The target was the endoribonuclease YoeB.

Target sequence: MKKIWFDEAWDDYIYWQAQDKKTIKRINALLKDIERNYFSGIGKPEPLKGELSGFWSRRIDDTNRLLYRINNDTLEILSCRSHYDDK

Starting antibody Fv, numbered sequentially along each chain: VH: QVQLVQSGAEVKKPGASVKVSCKASGYAFITYAIHWVRQAPGQGLEWMGRIILFKGTTKYAPRLQDRVTMTRDTSTSTVYMELSSLRSEDTAVYYCARDNGISRRLGSALAYWGQGTTVTVSS VL: DVVMTQSPLSLPVTLGQPASISCKSSQSLLDSNGINFLNWFQQRPGQSPRRLIYKASERASGVPDRFSGSGSGTDFTLKISRVEAEDVGVYYCMQDFQFPYTFGQGTRLEIK

Modelled complex:
């Protein structure tokens, strides 16, 4: 599955590679699960509202979320660090 | 259509602060960055920094990081650039600019520009 | 910081003739995916900058095909195949390879 990273999301991913191997493993598991099922599965997938309508959230841990969108079978990754508080 | 509309011209004294606004309109762009670029009279362009709208995270040019602050109000799609401890060399036109895509690898850097805001710092 | 150096700084051109502007960076702007993080902007008198070229060679939407970009790594060129009166202005290269983003000094294109 083709992945496109927002620049911020790629910086988040590199941050986790340097800081916390458990968190990077969790992110990788979420990415693999999205390939199997875009909008259901692990991490309590939820659609985002408002200006991020069309994006989805999966839980990495209590403070961090994976935000993503699917466009023509391409996974677009918006963020994989911090909790988005729009709502 | 993307539009970036900036606040009006400012005249300030040395040591004061200025706060310039940039309002985005069109499709929702909260997933993108707003950058600030300035141009002193007769001079080239200087990148000042950027803010990611949905996270509020910032990057500032090292020369300015002690004096510049960027903030956003997502409910009005407006970003603000504040420059403190103004000096005469801060006299410039200040532009906001926005990316046109998900990533600069896809050609999104500084694709749309505001009209500019003239800031004059004089005694 | 990445230093961007343009030449010439002043470029008088006869209408209908080609023009060429050089931009050199102090380090490579080519990433591991083969993308050059080099942009060209046009600033007409009294106007905001307008993006002409991104990724060294890709024309932005609405830019006439007489504008083309080329080069890779540290050496880049903007070409105008036939200069028109509306092309008068200052041209800037910019790198977005790393923060802080940096611009060349500008090249003033004017009609002889």
């Amino acid at each position: 599955m083709k992945k496109i990273w927002f620049d911020e999301a790629w910086d988040d991913y590199i941050y986790w590679q340097a800081q916390d191997k458990k968190t990077i493993k969790r992110i990788n598991a979420l990415l693999k699960d999205i390939e199997r099922n875009y909008f259901s599965g692990i991490g309590k997938p939820e659609p985002l509202k408002g200006e991020l309508s069309g994006f989805w959230s999966r839980r990495i841990d209590d403070t961090n979320r994976l935000l993503y969108r699917i466009n023509n079978d391409t996974l677009e990754i918006l963020s994989c660090r911090s909790h988005y508080d729009d709502k | 259509q993307v539009q970036l509309v900036q606040s009006g011209a400012e005249v300030k004294k040395p040591g004061a602060s200025v706060k310039v606004s940039c309002k985005a309109s069109g499709y929702a762009f909260i997933t993108y960055a707003i950058h600030w670029v300035r141009q002193a009279p007769g001079q080239g362009l200087e990148w000042m920094g950027r803010i990611i709208l949905f996270k509020g995270t910032t990057k500032y040019a090292p020369r300015l990081q002690d004096r510049v602050t960027m903030t956003r109000d997502t409910s009005t799609s407006t970003v603000y650039m504040e420059l403190s401890s103004l000096r005469s060399e801060d006299t410039a036109v200040y532009y906001c600019a926005r990316d046109n895509g998900i990533s600069r690898r896809l050609g999104s850097a500084l694709a749309y520009w505001g009209q500019g805001t003239t800031v004059t710092v004089s005694s | 910081d990445v230093v961007m150096t343009q030449s010439p700084l002043s470029l008088p051109v006869t209408l209908g003739q080609p023009a060429s502007i050089s931009c050199k960076s102090s380090q490579s702007l080519l990433d591991s995916n083969g993308i050059n993080f080099l942009n060209w902007f046009q600033q007409r008198p009294g106007q905001s900058p307008r993006r002409l070229i991104y990724k060294a060679s890709e024309r932005a939407s609405g830019v006439p095909d007489r504008f083309s970009g080329s080069g890779s790594g540290t050496d880049f060129t903007l070409k105008i195949s036939r200069v028109e009166a509306e092309d008068v202005g200052v041209y800037y290269c910019m790198q977005d390879f790393q923060f802080p983003y940096t611009f060349g000094q500008g090249t003033r294109l004017e009609i002889k």

Binding was never measured; all structures and outcomes described here were computed predictions.

## A28Q

Heavy-chain A28Q was predicted to leave the binder neither tighter nor looser than the starting design, which remained the baseline. The alanine, in CDR-H1, had made no consistent contact, whereas glutamine hydrogen-bonded to the target's R69 and to the backbone of its E51 and S53. Heavy-chain F54 also gained packing against target L67. However, heavy-chain K55 lost its salt bridge to target E8 and its hydrogen bond to target S79, so gains and losses may have cancelled.

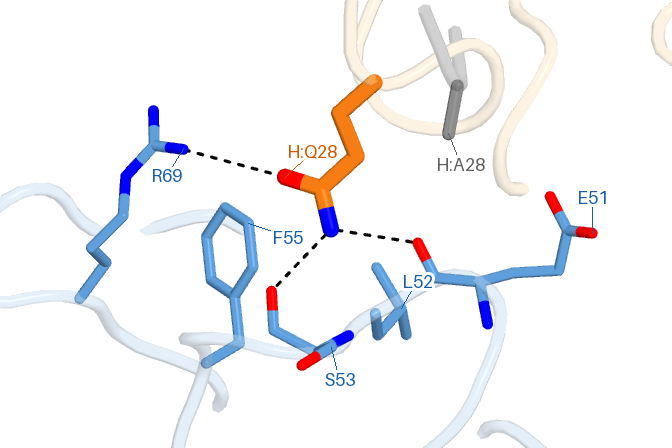
Heavy-chain A28Q beside target E51, S53 and R69, with the old side chain in gray, the new one in orange and target residues in blue. The close-ups each come from a single predicted structure, whose polar contacts are dashed; only those that persist from model to model count as bonds in the text.

## T31S+K55N

The heavy-chain T31S+K55N variant had a far lower predicted affinity than the baseline. Threonine had rested against the target's F6, F55 and L78, while lysine had formed salt bridges with target E8 and D12 and hydrogen bonds with S79 and the R81 backbone. The variant could not be placed reliably on the target. Removing a positive charge beside two acidic residues was a plausible cause, although the loss of threonine's methyl group may also have mattered.

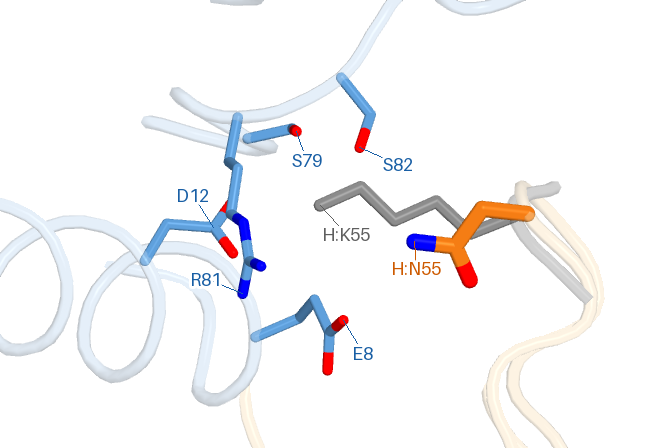
Heavy-chain K55N, superimposed on the baseline pose, near target E8, D12, S79 and R81.

## T31Y

Judging from the prediction, heavy-chain T31Y was a loss for binding. No dependable pose emerged, leaving the tyrosine's contacts unknown. The small threonine had fitted against target F6, F55 and L78, and an aromatic ring may have been too bulky for that space.

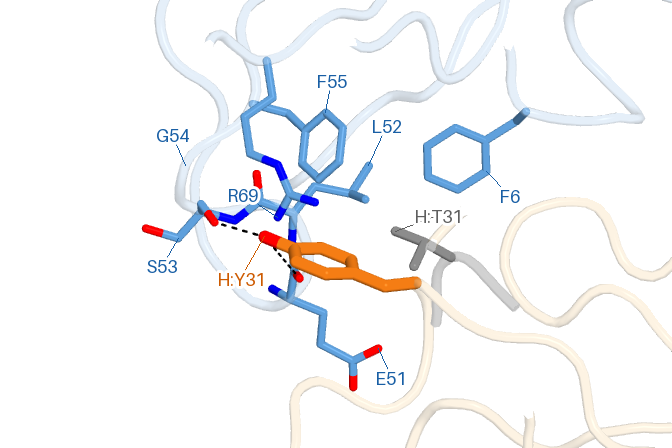
Heavy-chain T31Y with target F6, F55, R69 and the loop around L52.

## F54M+R104A

With heavy-chain F54M+R104A, the binder was expected to bind less tightly. In the baseline, phenylalanine lay against target L78 and S79, and arginine held target D7 through packing, a salt bridge and a backbone hydrogen bond. The variant's placement was too uncertain to show what survived. Exchanging a rigid ring for a flexible chain could have been costly, as could leaving the aspartate without a polar side chain at this position.

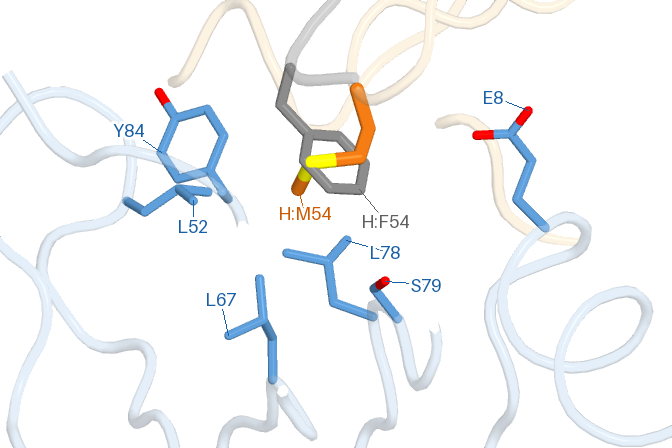
Heavy-chain F54M among target L52, L67, L78, S79 and Y84.

## A28Q+R104T

Heavy-chain A28Q+R104T made a tighter binder in the prediction, and this variant became the baseline. Glutamine again bonded to target R69 and the backbone of E51 and S53. Threonine kept the backbone hydrogen bond to target D7 and replaced arginine's salt bridge with a further hydrogen bond. Elsewhere, heavy-chain F54 reached target L67, and heavy-chain K55 and T57 gained backbone hydrogen bonds to target E8, although K55 lost its salt bridge there.

Because A28Q alone had been neutral, the comparison suggested that a short hydroxyl side chain suited target D7 better than arginine did. Whether that benefit required the glutamine was not tested.

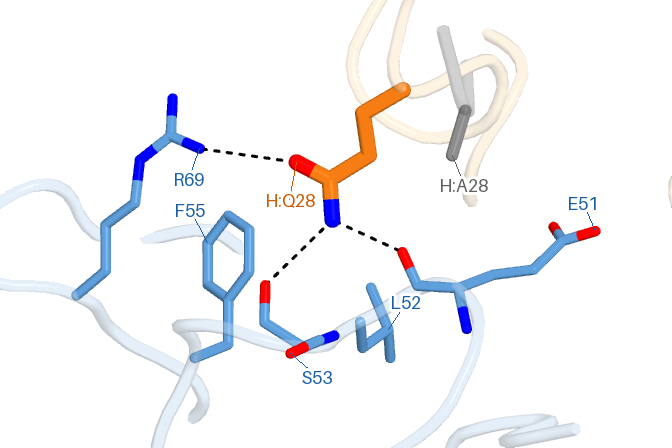
Heavy-chain A28Q, from A28Q+R104T, facing target E51, S53 and R69.

## T57N+G101W

Modelled binding after heavy-chain T57N+G101W was worse than that of the baseline. Asparagine preserved threonine's packing and hydrogen bond with target E8, but not its backbone hydrogen bond. Glycine had only grazed target F6, and the much larger tryptophan found no stable partner. Heavy-chain R105 gained a salt bridge to target D7 and packing against W10, apparently too little to offset the reduced hold on E8 or the loss of a flexible glycine in CDR-H3.

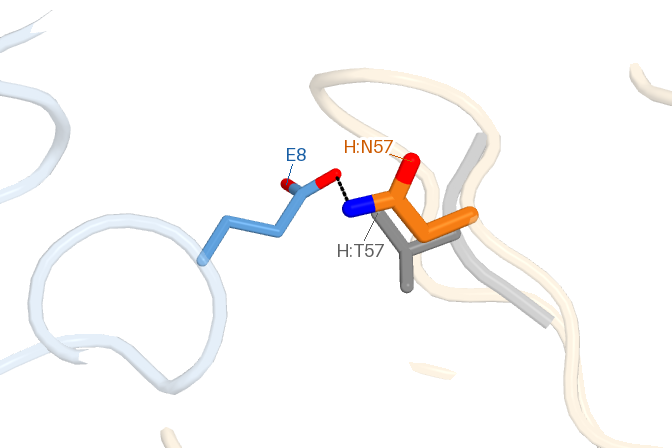
Heavy-chain T57N next to target E8.

## I102N

Heavy-chain I102N was predicted to make a much looser binder. Isoleucine had packed against the target's I4 and F6, while its main chain hydrogen-bonded to that of target D7. With asparagine, no trustworthy pose was obtained. The two side chains are similar in size, so the likelier problem was a polar amide facing a hydrophobic surface that offered little in return for displaced water.

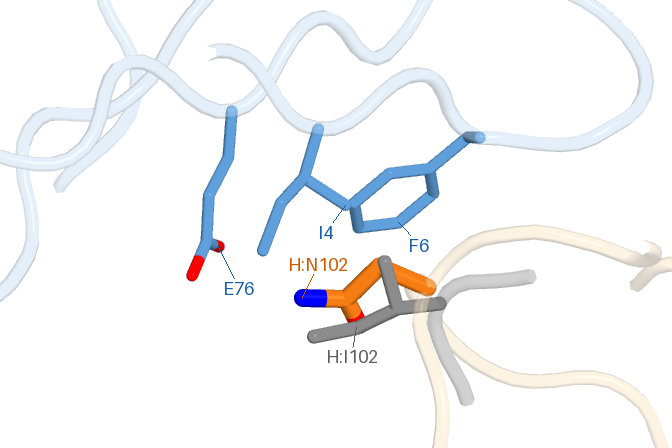
Heavy-chain I102N with target I4, F6 and E76.

## T31L+G56K

For heavy-chain T31L+G56K, computed affinity was lower than for the baseline. Leucine touched target F55 and L78, where threonine had touched F6 and F55. Glycine had lain at the edge of target E8, and lysine merely brushed target D85 and K87. Meanwhile, neighbouring heavy-chain K55 lost its hydrogen bonds to target E8, S79 and R81. Replacing the glycine may have distorted CDR-H2, but the effects of the two mutations could not be separated.

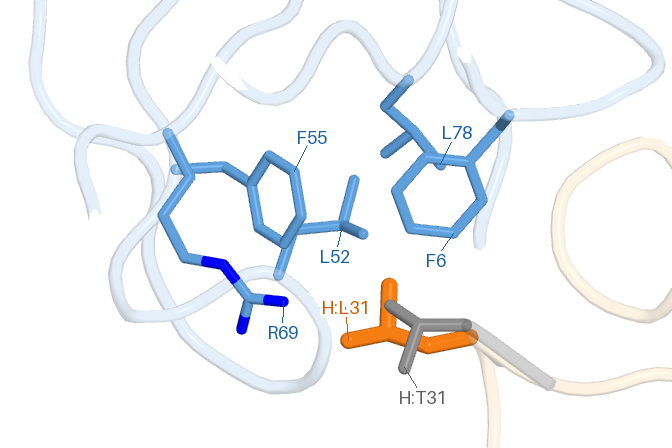
Heavy-chain T31L near target F6, F55 and L78.

## K55R

As modelled, heavy-chain K55R was a gain for binding, and it was carried forward. Arginine reproduced the lysine's contacts: packing and a backbone hydrogen bond with target E8, a salt bridge with D12, and hydrogen bonds to S79 and the R81 backbone. Heavy-chain F54 even lost contact with target L52, and heavy-chain T57 lost its backbone bond to target E8. The contacts therefore did not explain the gain, although the broad guanidinium group may have bridged the same acceptors with better geometry.

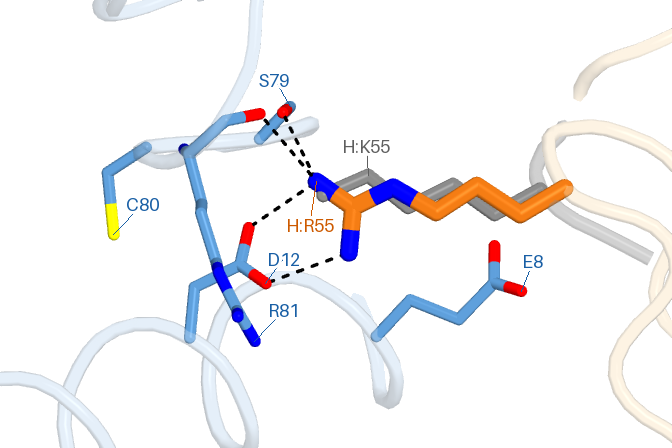
Heavy-chain K55R among target E8, D12, S79 and R81.

## I102N in the R55 background

With heavy-chain I102N introduced into this new baseline, the binder was expected to bind less tightly. Here isoleucine made only glancing contact with target W5, F6, D7 and E76, and asparagine did much the same while also skimming I4. Heavy-chain Q28 regained a hydrogen bond to target R69. These changes did not account for the decline, but its direction matched the earlier I102N result, suggesting a preference for a hydrophobic side chain.

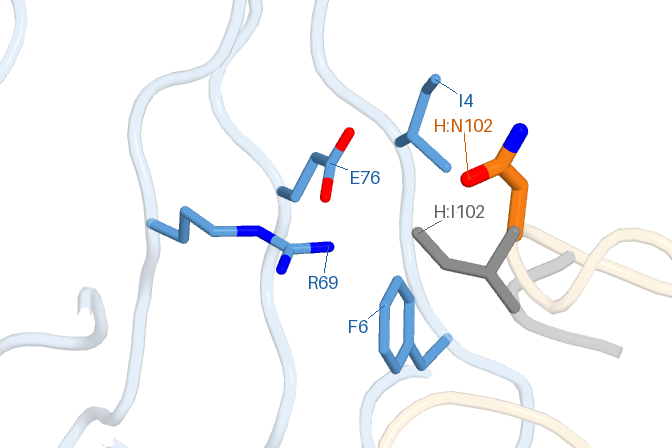
Heavy-chain I102N beside target I4, F6, R69 and E76.

## R55E

Predicted binding after heavy-chain R55E was far worse than that of the baseline. Arginine had linked target E8, D12, S79 and R81, whereas the glutamate variant had no reliable placement. The mutation reversed the charge facing two target carboxylates, probably turning attraction into repulsion. This reading also fitted the poor result of the variant carrying an uncharged asparagine here.

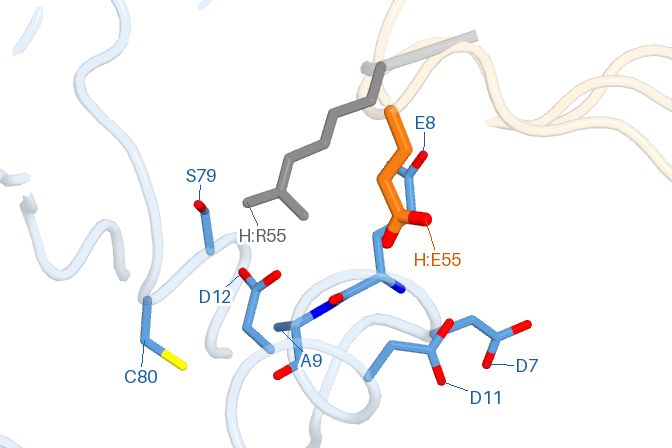
Heavy-chain R55E, overlaid on the baseline pose, near target D7, E8, D11, D12 and S79.

## Q28T+I52T

Heavy-chain Q28T+I52T was computed to give a looser binder than the baseline. Threonine at position 28 scarcely reached target E51, giving up glutamine's hydrogen bonds to the backbone of E51 and S53. Threonine at position 52 kept isoleucine's packing against target E8 and added a hydrogen bond. Elsewhere, heavy-chain I30 parted from target Y84, and heavy-chain R55 lost its backbone bond to target E8. The shorter reach at position 28 seemed the likelier cause, though neither mutation was tested alone.

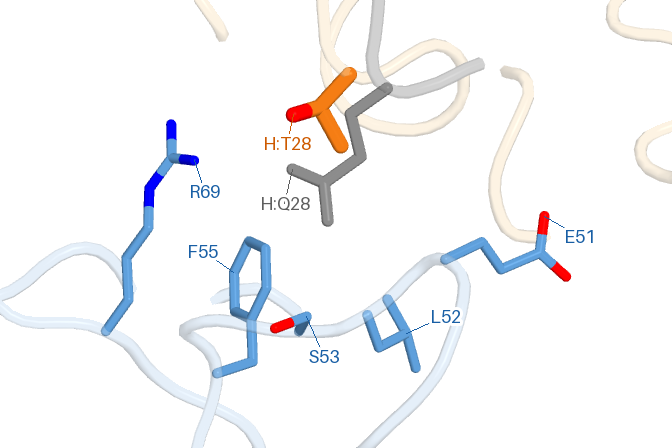
Heavy-chain Q28T opposite target E51, S53 and R69.

## F54Y

The heavy-chain F54Y variant had lower predicted affinity than the baseline. Phenylalanine had nestled against target L67, L78, S79 and Y84, of which tyrosine retained only L78 and S79. Heavy-chain I30 also lost its packing with target Y84. The added hydroxyl was probably hard to accommodate in this largely nonpolar site and may have shifted the ring.

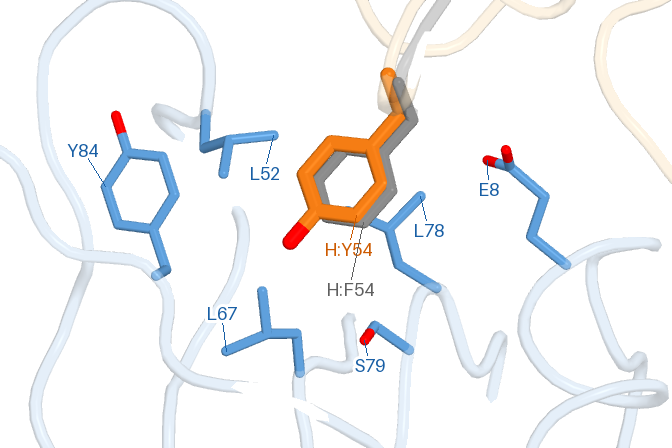
Heavy-chain F54Y surrounded by target L52, L67, L78, S79 and Y84.

## I30T+F54W

On the evidence of the prediction, heavy-chain I30T+F54W was a large loss for binding. Isoleucine had covered target E51, L52 and Y84, adjoining the patch occupied by phenylalanine. The new contacts could not be assigned because the pose was uncertain. A smaller, more polar residue together with a larger ring may have disrupted both parts of one hydrophobic cluster.

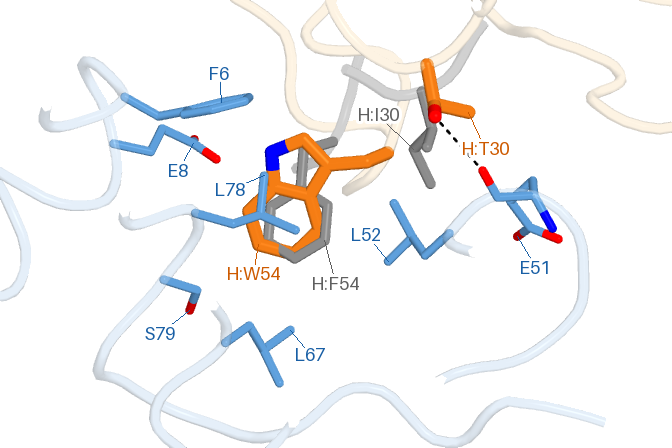
Heavy-chain I30T+F54W with target E51, L52, L67, L78 and S79.

## I52T+T104S

With heavy-chain I52T+T104S, the binder was expected to bind more tightly, and both mutations were kept. Threonine at position 52 again added a hydrogen bond to target E8 without sacrificing packing. At position 104, the baseline threonine had by now retained only packing and a backbone bond with target D7; serine kept that bond and traded the packing for another hydrogen bond. Heavy-chain Q28 regained target R69, heavy-chain I30 shifted from target E51 and Y84 to F55 and L78, and heavy-chain T31 lost target F55.

Small hydroxyl groups plausibly suited both carboxylates. Neither mutation could be credited alone, however, and I52T had also appeared in a less favorable variant alongside Q28T.

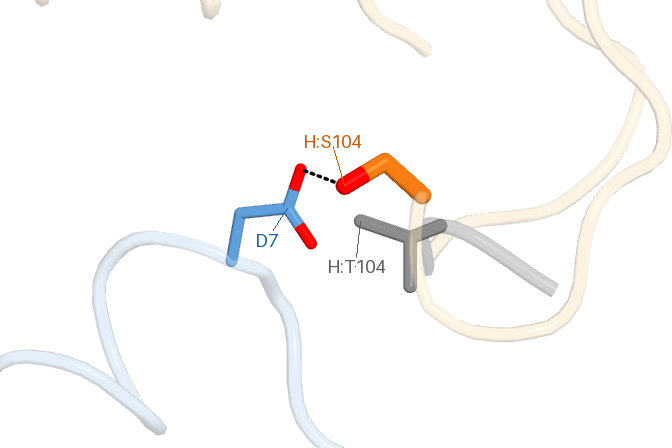
Heavy-chain T104S beside target D7.

## The resulting design

The best design overall carried heavy-chain A28Q+I52T+K55R+R104S relative to the starting Fv, and it was predicted to bind far better, with a confidently modelled interface.

Final sequence: VH: QVQLVQSGAEVKKPGASVKVSCKASGYQFITYAIHWVRQAPGQGLEWMGRITLFRGTTKYAPRLQDRVTMTRDTSTSTVYMELSSLRSEDTAVYYCARDNGISSRLGSALAYWGQGTTVTVSS VL: DVVMTQSPLSLPVTLGQPASISCKSSQSLLDSNGINFLNWFQQRPGQSPRRLIYKASERASGVPDRFSGSGSGTDFTLKISRVEAEDVGVYYCMQDFQFPYTFGQGTRLEIK

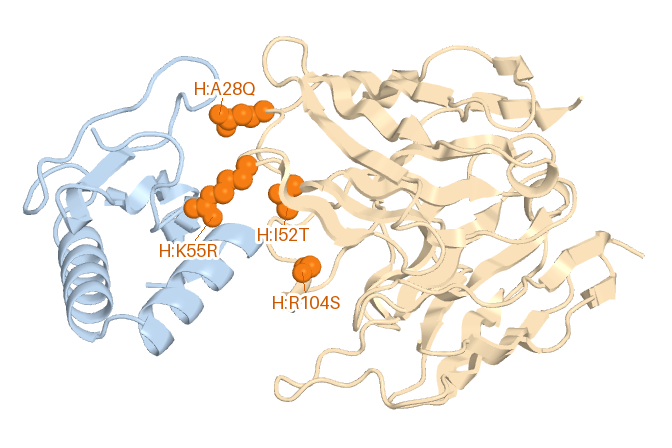
The whole final complex, with the target in pale blue, the binder in pale orange and side chains that differ from the start as orange spheres.

The modelled interface rested on the heavy chain, and no light-chain mutation was tested. At the target's acidic helix, the predictions favored a positive charge at heavy-chain position 55, preferably arginine, to pair with target D12 and reach S79 and R81. Around it they favored short hydroxyl side chains, with heavy-chain T52 and T57 bonding to target E8 and heavy-chain S104 to target D7, although those positions were varied only in pairs. Heavy-chain R50 and R105, never mutated, supplied salt bridges to target D7.

On the nonpolar surfaces, the predictions favored phenylalanine at heavy-chain position 54 against target L52, L67, L78 and Y84, and isoleucine at position 102 against target I4 and F6. Less direct evidence supported heavy-chain I30 beside that phenylalanine, and heavy-chain Q28 for reaching the backbone of target E51 and S53.

The heavy-chain changes to avoid, by these predictions, were a negative charge at position 55, added polarity at 54 or 102, and a bulky ring at 31. Paired mutations also cautioned against neutralizing position 55, using methionine or tryptophan at 54, and replacing the glycines at 56 and 101. Overall, the predictions favored closely fitting hydrophobic side chains on the target's nonpolar patches, with positive charge and compact hydrogen-bond donors facing its acidic helix.